Client: The site that interests me has a glutamine in a loop, alongside a helical stretch of lysines, leucines and glutamate. The target is MJ0754, an uncharacterized protein from Methanocaldococcus jannaschii.

Target sequence: MLEYISSLPKQPISEEEKEGLIEMREEEKLARDVYLTLYNKWKLQIFKNIAESEQTHMDAVKYLLEKYNIPDPVKNDSIGVFSNPKFEELYKKLVEKGDKSEVDALKVGATIEDLDIADLEKWINKTDNEDIKFVYENLMKGSRNHMRAFVRMLNNYGSNYTPQYISKEEYEEIISSSTERGMNR

Starting nanobody: QVQLQESGGGLVQPGGSLRLSCAASGFTFSIYYMGWVRQAPGEGREWVSAINGGGSKTYYADSVKGRFTIARDNVKNTLYLLMDSLKSDDTAVYYCARALLFGDDPLAEIDYWGQGTQVTVSS

Here is the predicted structure of the unmutated complex.
């Protein structure tokens, strides 16, 4: 992934595009940190596996921050530490919700992936840069796969998920389709 | 500390309109669902409407759909309920409510409530 990103051109970047990279860097950390926290509580392998994927997503966005000489908002990589207070508050509330039961933890997982897809869609529509679009498209593919995994597991618990950010139509399309493979090149 | 303060209630004739406001403070307003719940005299609480943090998704109980409009202003940290075509059945105390998530049981997701504002629909 990083080797392919490095082969793409470095195009001019707007302040809005920088804002998107800064936000997505910490939003991917939010996902990783919540999943690691819930894994420590519930020991469900899905949280550990997806947390590892979120680390890869964090690293891809970090590479773009470095490529464009943007200061990394992640100054302290510890679980639950964020520069943007929005993510600190989300972390606390989401882990509080997910601490109540395994079902609630899985709903929190689906909620985070829902948020990621919605925010990535927003930021993809605000960039013409090939490297940024490539990274966001791959993160969004990963988030769709993660949502499928969380929803399947919720269904096994006799529960369901209500989409919080993406439309009901987009949600139904995602969960009715199969796992997406590989990175777009 | 979390605070939710409703205003804009009052006495109105059937068919009339009111706009409720809820001023929010002490939390990051934009990350929460906000909603309205009402309670008629001697009855339980009835969920009325909800809106997600960004304002892109809105939900209404069937009893108010098409007549009520929920909105939010994330710059002013204010939630609104525009009530049109009011009926006597709409008479209740209306509460501003905060929730992180919206689900199958909206009342169960609420973690903070306002003090309420009285709406009375009477000829």
């Amino acid at each position: 992934m990083l080797e392919y990103i490095s082969s793409l051109p470095k195009q001019p970047i707007s302040e809005e595009e920088k804002e998107g990279l800064i936000e997505m860097r910490e939003e991917e950390k939010l996902a990783r940190d919540v999943y690691l926290t819930l894994y420590n509580k519930w020991k469900l392998q899905i949280f550990k596996n997806i947390a590892e994927s979120e680390q890869t997503h964090m690293d891809a966005v970090k590479y773009l921050l470095e490529k464009y000489n943007i200061p990394d908002p992640v100054k302290n990589d510890s679980i639950g530490v964020f520069s943007n207070p929005k993510f600190e508050e989300l972390y606390k509330k989401l882990v509080e919700k997910g601490d109540k039961s395994e079902v609630d933890a899985l709903k929190v997982g689906a909620t985070i992936e829902d948020l990621d897809i919605a925010d990535l869609e927003k930021w993809i529509n605000k960039t013409d840069n090939e490297d940024i679009k490539f990274v966001y498209e791959n993160l969004m593919k990963g988030s769709r796969n993660h949502m499928r995994a969380f929803v399947r597991m919720l269904n096994n618990y006799g529960s369901n998920y209500t989409p919080q950010y993406i439309s009901k139509e987009e949600y139904e399309e995602i969960i009715s389709s199969s796992t997406e493979r590989g990175m777009n090149r | 500390q979390v605070q939710l303060q409703e205003s804009g209630g009052g006495l109105v004739q059937p068919g009339g309109s009111l706009r409720l406001s809820c001023a929010a403070s002490g939390f990051t307003f934009s990350i929460y669902y906000m909603g309205w719940v009402r309670q008629a005299p001697g009855e339980g609480r009835e969920w009325v409407s909800a809106i997600n943090g960004g304002g892109s998704k809105t939900y209404y109980a069937d009893s108010v759909k098409g007549r009520f409009t929920i909105a939010r202003d994330n710059v002013k940290n204010t939630l609104y309920l525009l009530m049109d075509s009011l009926k006597s059945d709409d008479t209740a105390v209306y509460y501003c409510a905060r929730a992180l998530l919206f689900g199958d049981d909206p009342l169960a997701e609420i973690d903070y409530w306002g003090q309420g504002t009285q709406v009375t629909v009477s000829s």

How do they meet?

Consultant: That glutamine, target Q164, hydrogen-bonds with binder Y33 and the backbone of binder F102. On the target helix, CDR1 lies against K86, E89 and L90, while CDR3 covers K93, L94 and K97. Numbering is sequential along each chain, not by an antibody scheme. All structures and effects on binding here are computed predictions, not laboratory measurements.

Client: With that design as the baseline, the first step is Y33F. The tyrosine rests against target Q164 and hydrogen-bonds to its backbone.

Consultant: No real difference is expected, so the baseline stays. Phenylalanine loses the hydrogen bond but still touches Q164, and binder Y59 gains a bond to the backbone of target P163. The hydroxyl seems dispensable.

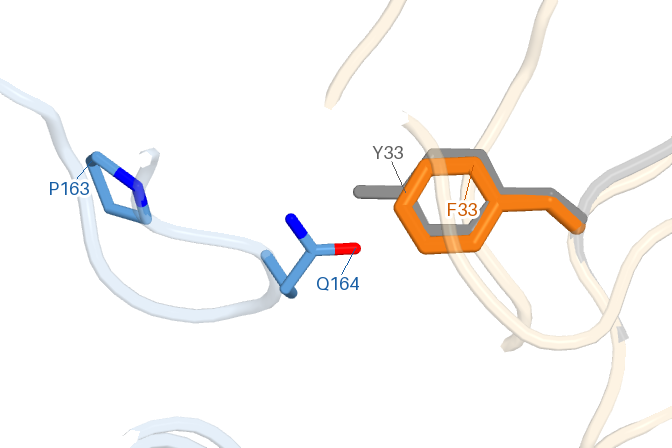
Y33F beside target P163 and Q164, with the old side chain gray, the new one orange and target residues blue. Each close-up shows one of several predicted models, with close polar atoms joined by dashes; the text follows the consensus of the predictions, so the two can differ.

Client: What about I31D/R98D? Binder I31 lies against target K86, E89 and L90, and binder R98 sits near target K93, another positive charge.

Consultant: The pair is expected to hurt badly and is dropped. The nanobody can no longer be placed reliably. Aspartate at 31 may sacrifice nonpolar contact and repel E89, but either change could be responsible.

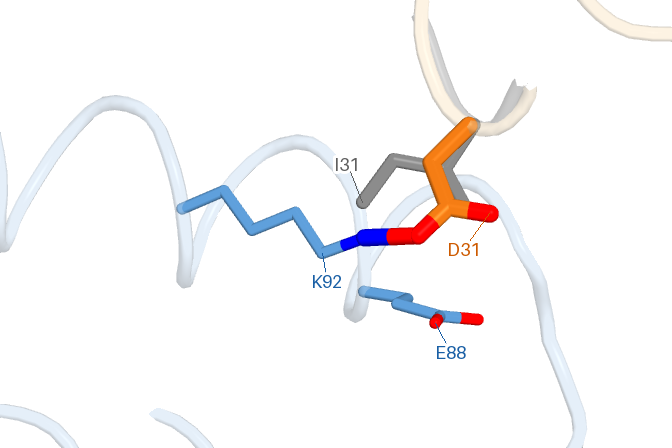
I31D with target E88 and K92, the old binder overlaid on the new pose.

Client: And F102R? This CDR3 residue bonds to target Q164 through its own backbone.

Consultant: It comes out about even in the prediction and is not kept. Arginine makes the same bond, which presumably depends little on the side chain.

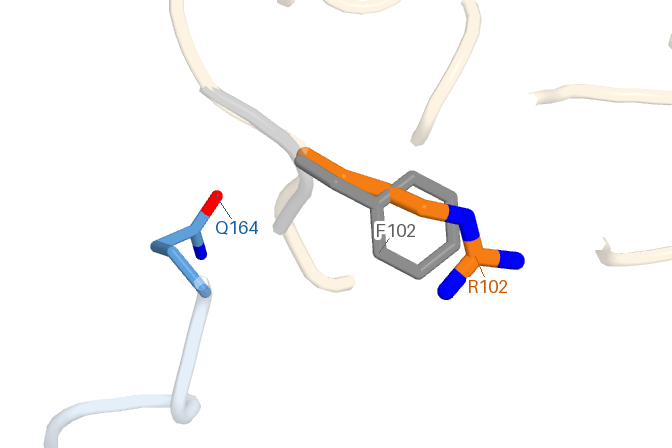
F102R beside target Q164.

Client: How does F102Y fare at that same backbone contact?

Consultant: Binding is expected to be much the same, so F102 stays. The bond to target Q164 again survives, suggesting a tolerant position.

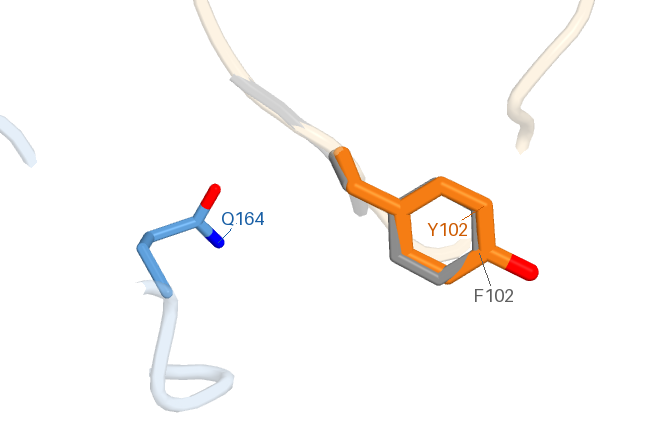
F102Y beside target Q164.

Client: Take T28D/F102Y. Binder T28 hydrogen-bonds to target E89 through both side chain and backbone, and F102 has its bond to Q164.

Consultant: This is expected to hurt severely, and the baseline stands. No dependable binding arrangement emerges. Since F102Y alone is neutral, T28D is the likely cause, probably because it puts a negative charge beside E89.

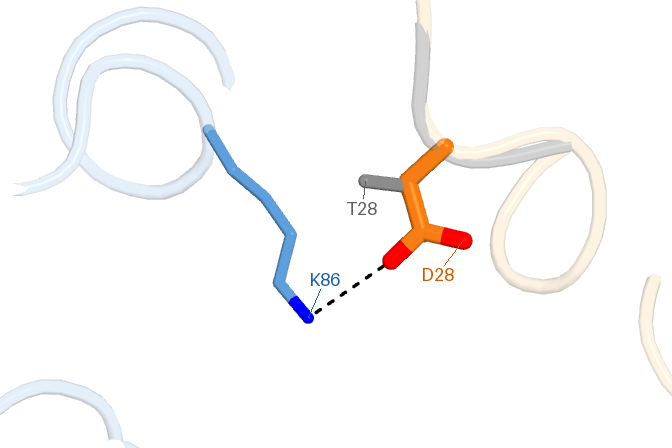
T28D with target K86, the old binder overlaid on the new pose.

Client: What of G54D/L100F? G54 in CDR2 has no lasting contact with the target, while L100 in CDR3 touches target K93 and L94.

Consultant: Together they are expected to help, and both enter the baseline. F100 keeps those neighbours and also reaches target L90. Binder T28 now touches K86, and Y33 gains a hydrogen bond to Q164. The larger ring plausibly covers the leucine patch better, though this step cannot separate its effect from that of D54, which still makes no stable contact.

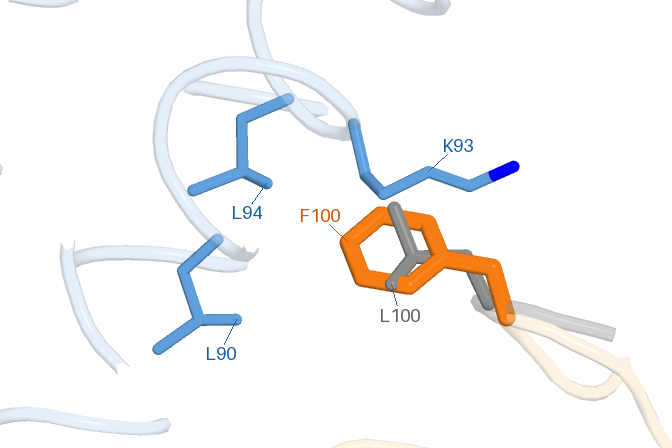
L100F with target L90, K93 and L94.

Client: Next is Y32Q/L101S. Binder Y32 hydrogen-bonds to target E89 and leans on E89 and K93. L101 touches target K97 and Q164.

Consultant: These changes are expected to hurt greatly and are discarded. The binder's placement becomes uncertain. Both replace bulky side chains with smaller polar ones, so lost packing is a reasonable explanation, without singling out either.

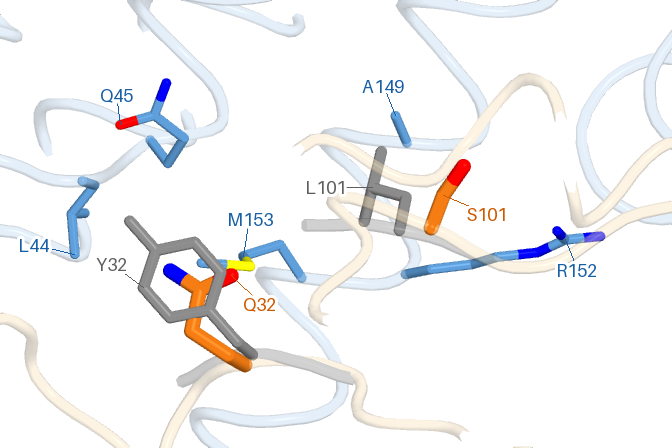
Y32Q/L101S with target L44, Q45, A149, R152 and M153, the old binder overlaid on the new pose.

Client: And K57G? That CDR2 lysine lies along target Y165 and bonds to the backbone of I166.

Consultant: Removing it is expected to hurt, so K57 stays. Glycine has no consistent hold on the target, and binder Y33 and N52 lose hydrogen bonds to Q164. A new bond from binder D104 to target T162 apparently does not compensate. The long lysine probably steadies the binder against this loop.

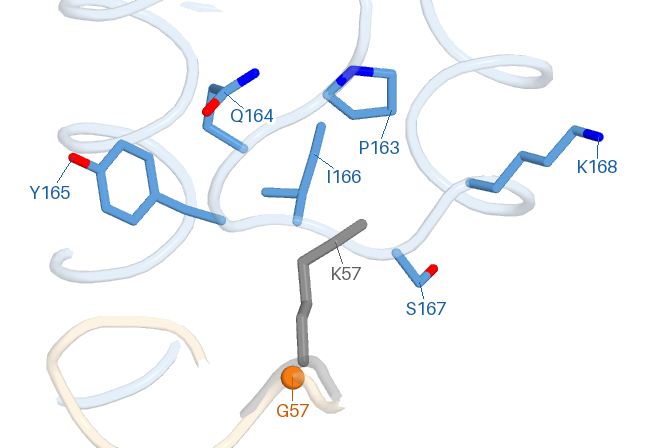
K57G beside the target stretch from P163 to K168.

Client: Consider T28I/F100Y. T28 touches target K86 and bonds to E89, while F100 covers target L90, K93 and L94.

Consultant: The predicted result is a draw, and neither change carries forward. I28 rests on target P85, K86 and E89, keeping the backbone bond. Y100 leaves the leucines for target E96, K97 and K100, stays against K93, and hydrogen-bonds to E96 and K93. Some contacts with target Q164 and Y165 disappear, so gains and losses may cancel.

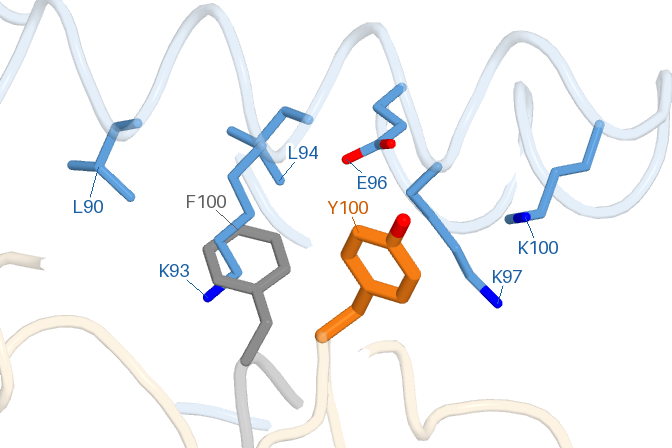
F100Y with target L90, K93, L94, E96, K97 and K100.

Client: What happens with F27N/I31Y? Binder F27 only grazes target E89, and I31 sits against K86, E89 and L90.

Consultant: It is expected to hurt a great deal, leaving the baseline as it is. There is no trustworthy pose from which to read contacts. Tyrosine might crowd position 31, or losing F27 might disturb the shape of CDR1.

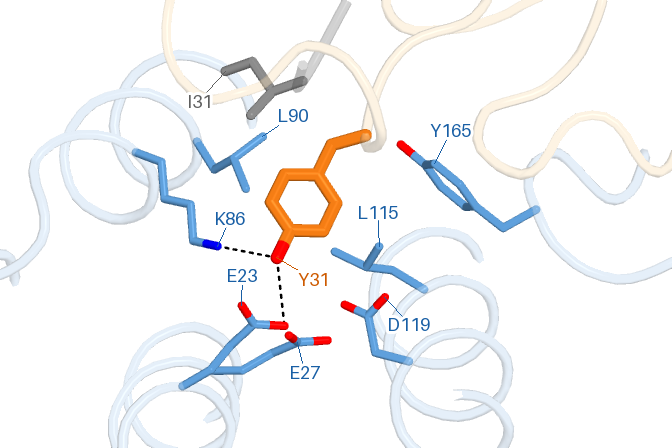
I31Y with target residues including K86, L90 and Y165.

Client: How about N52G? This CDR2 asparagine hydrogen-bonds to the backbone of target Q164.

Consultant: The change is expected to help, and it joins the baseline. Glycine makes no regular contact with the target, and binder Y33 also loses a bond to Q164, so the contacts do not explain the gain. Extra room or backbone freedom is one possibility.

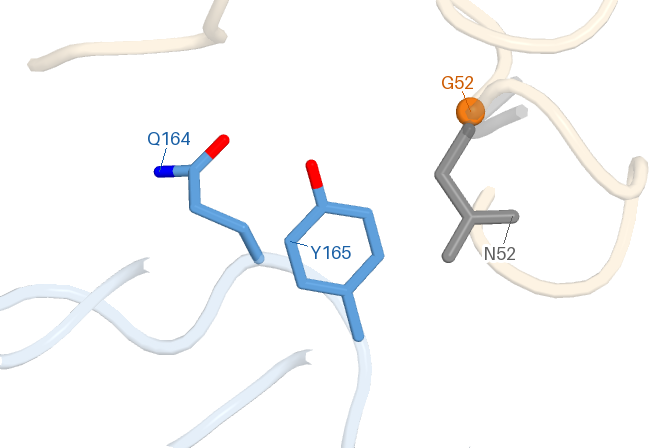
N52G beside target Q164 and Y165.

Client: Then Y33W? In this baseline, the tyrosine bonds to the backbone of target Q164.

Consultant: Tryptophan is expected to help and is carried forward. It hydrogen-bonds to the glutamine's side chain instead. Since phenylalanine is tolerated earlier without a bond, the benefit may come from how the larger ring fits while presenting its NH group.

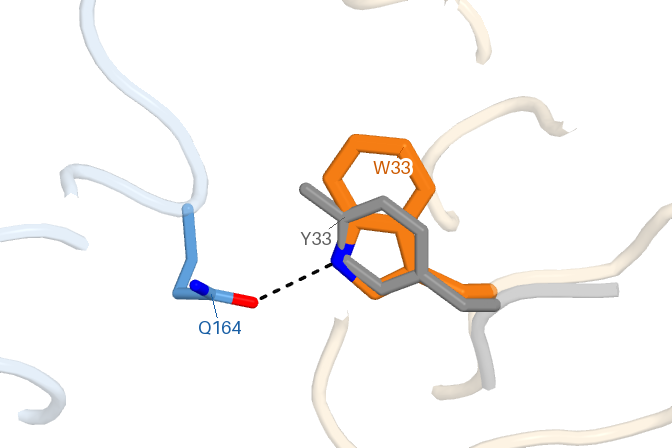
Y33W beside target Q164.

Client: What does T28I do alone? The threonine still touches target K86 and bonds to E89 through side chain and backbone.

Consultant: It is expected neither to help nor to hurt, so T28 remains. Isoleucine keeps the backbone bond and lies against P85, K86 and E89. Added packing may offset the lost hydroxyl bond.

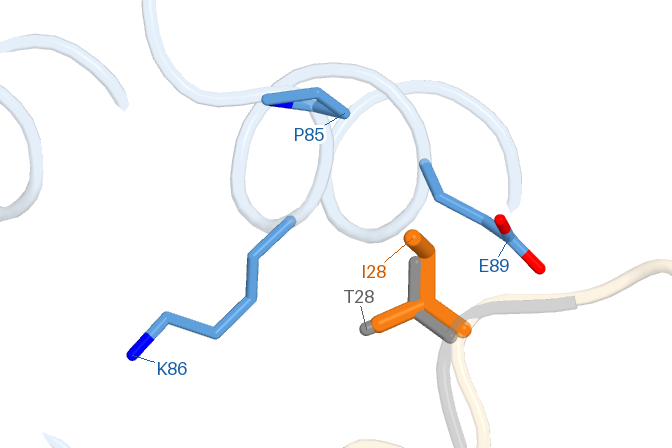
T28I with target P85, K86 and E89.

Client: And T28E/I31V? T28 has those same contacts, and I31 meets target K86, E89 and L90.

Consultant: This combination is expected to hurt and is set aside. E28 keeps the backbone bond and touches P85, K86 and E89, but brings its negative charge close to E89. The shorter V31 holds K86 and L90 but loses E89, and the salt bridge from binder E109 to target K97 disappears. Repulsion would fit the T28D step, although valine may contribute.

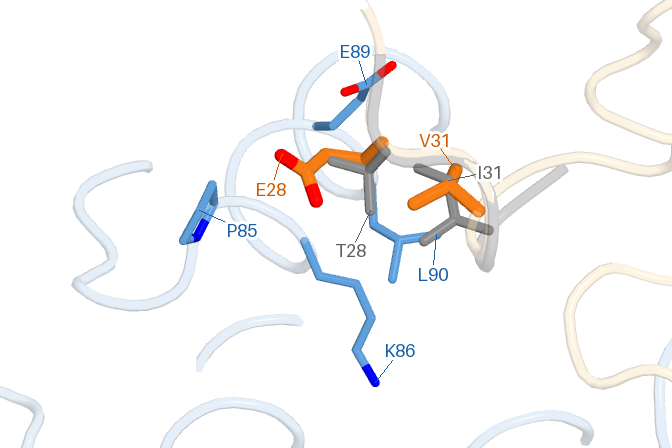
T28E/I31V with target P85, K86, E89 and L90.

Client: What about W33D, replacing the tryptophan that bonds to target Q164?

Consultant: Aspartate is expected to hurt sharply, so W33 stays. The prediction no longer settles on a credible complex. Tyrosine, phenylalanine and tryptophan are all accommodated here, which suggests that a small charged group cannot stand in for an aromatic ring.

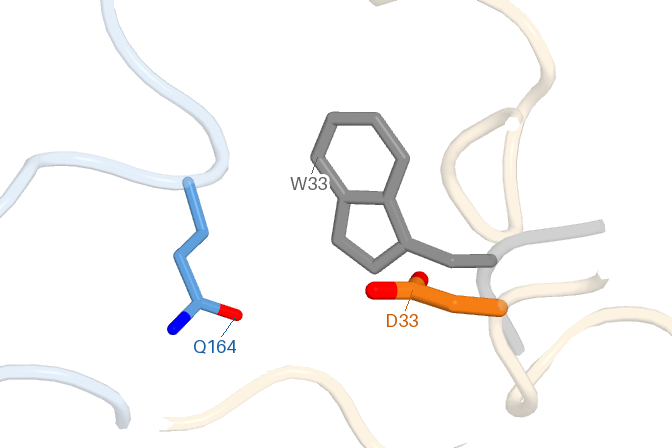
W33D beside target Q164.

Client: Which design comes out best overall?

Consultant: The one carrying Y33W/N52G/G54D/L100F. It is predicted to bind far better than the start, with a confidently modelled interface.

Its sequence: QVQLQESGGGLVQPGGSLRLSCAASGFTFSIYWMGWVRQAPGEGREWVSAIGGDGSKTYYADSVKGRFTIARDNVKNTLYLLMDSLKSDDTAVYYCARAFLFGDDPLAEIDYWGQGTQVTVSS

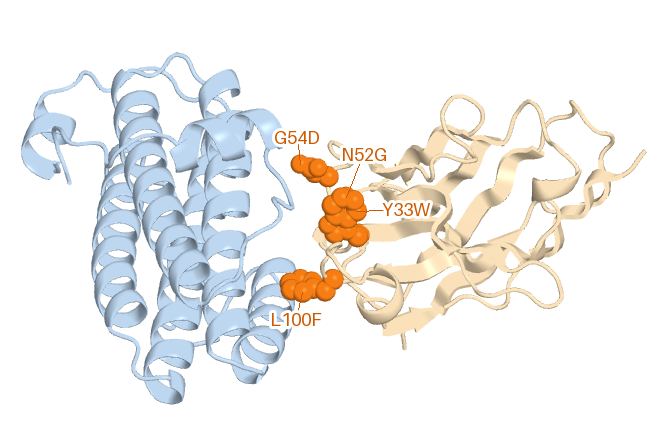
The whole final complex, with the target pale blue, the binder pale orange and the side chains that differ from the start as orange spheres.

Client: So what does this target want from a binder?

Consultant: The predictions favor holding both the helix and the Q164 loop. Against the helix, they favor nonpolar bulk at binder I31 and F100 around target L90, with Y32 bonding to E89 and L101 spanning K97 and Q164, though the evidence for each comes from paired changes. Binder E109 and D111 form salt bridges with target K97 and K93, but neither is varied. Position 28 accepts threonine or isoleucine.

At the loop, they favor an aromatic residue at binder 33, preferably tryptophan, with glycine at 52 and lysine at 57. Position 102 works through its backbone and accepts phenylalanine, tyrosine or arginine. The separate value of D54 is unknown.

They disfavor aspartate at 33, removing the side chain at 57 and, most likely, an acid at 28 beside target E89. The tested pairs that replace binder I31, or Y32 and L101 together, are also best avoided.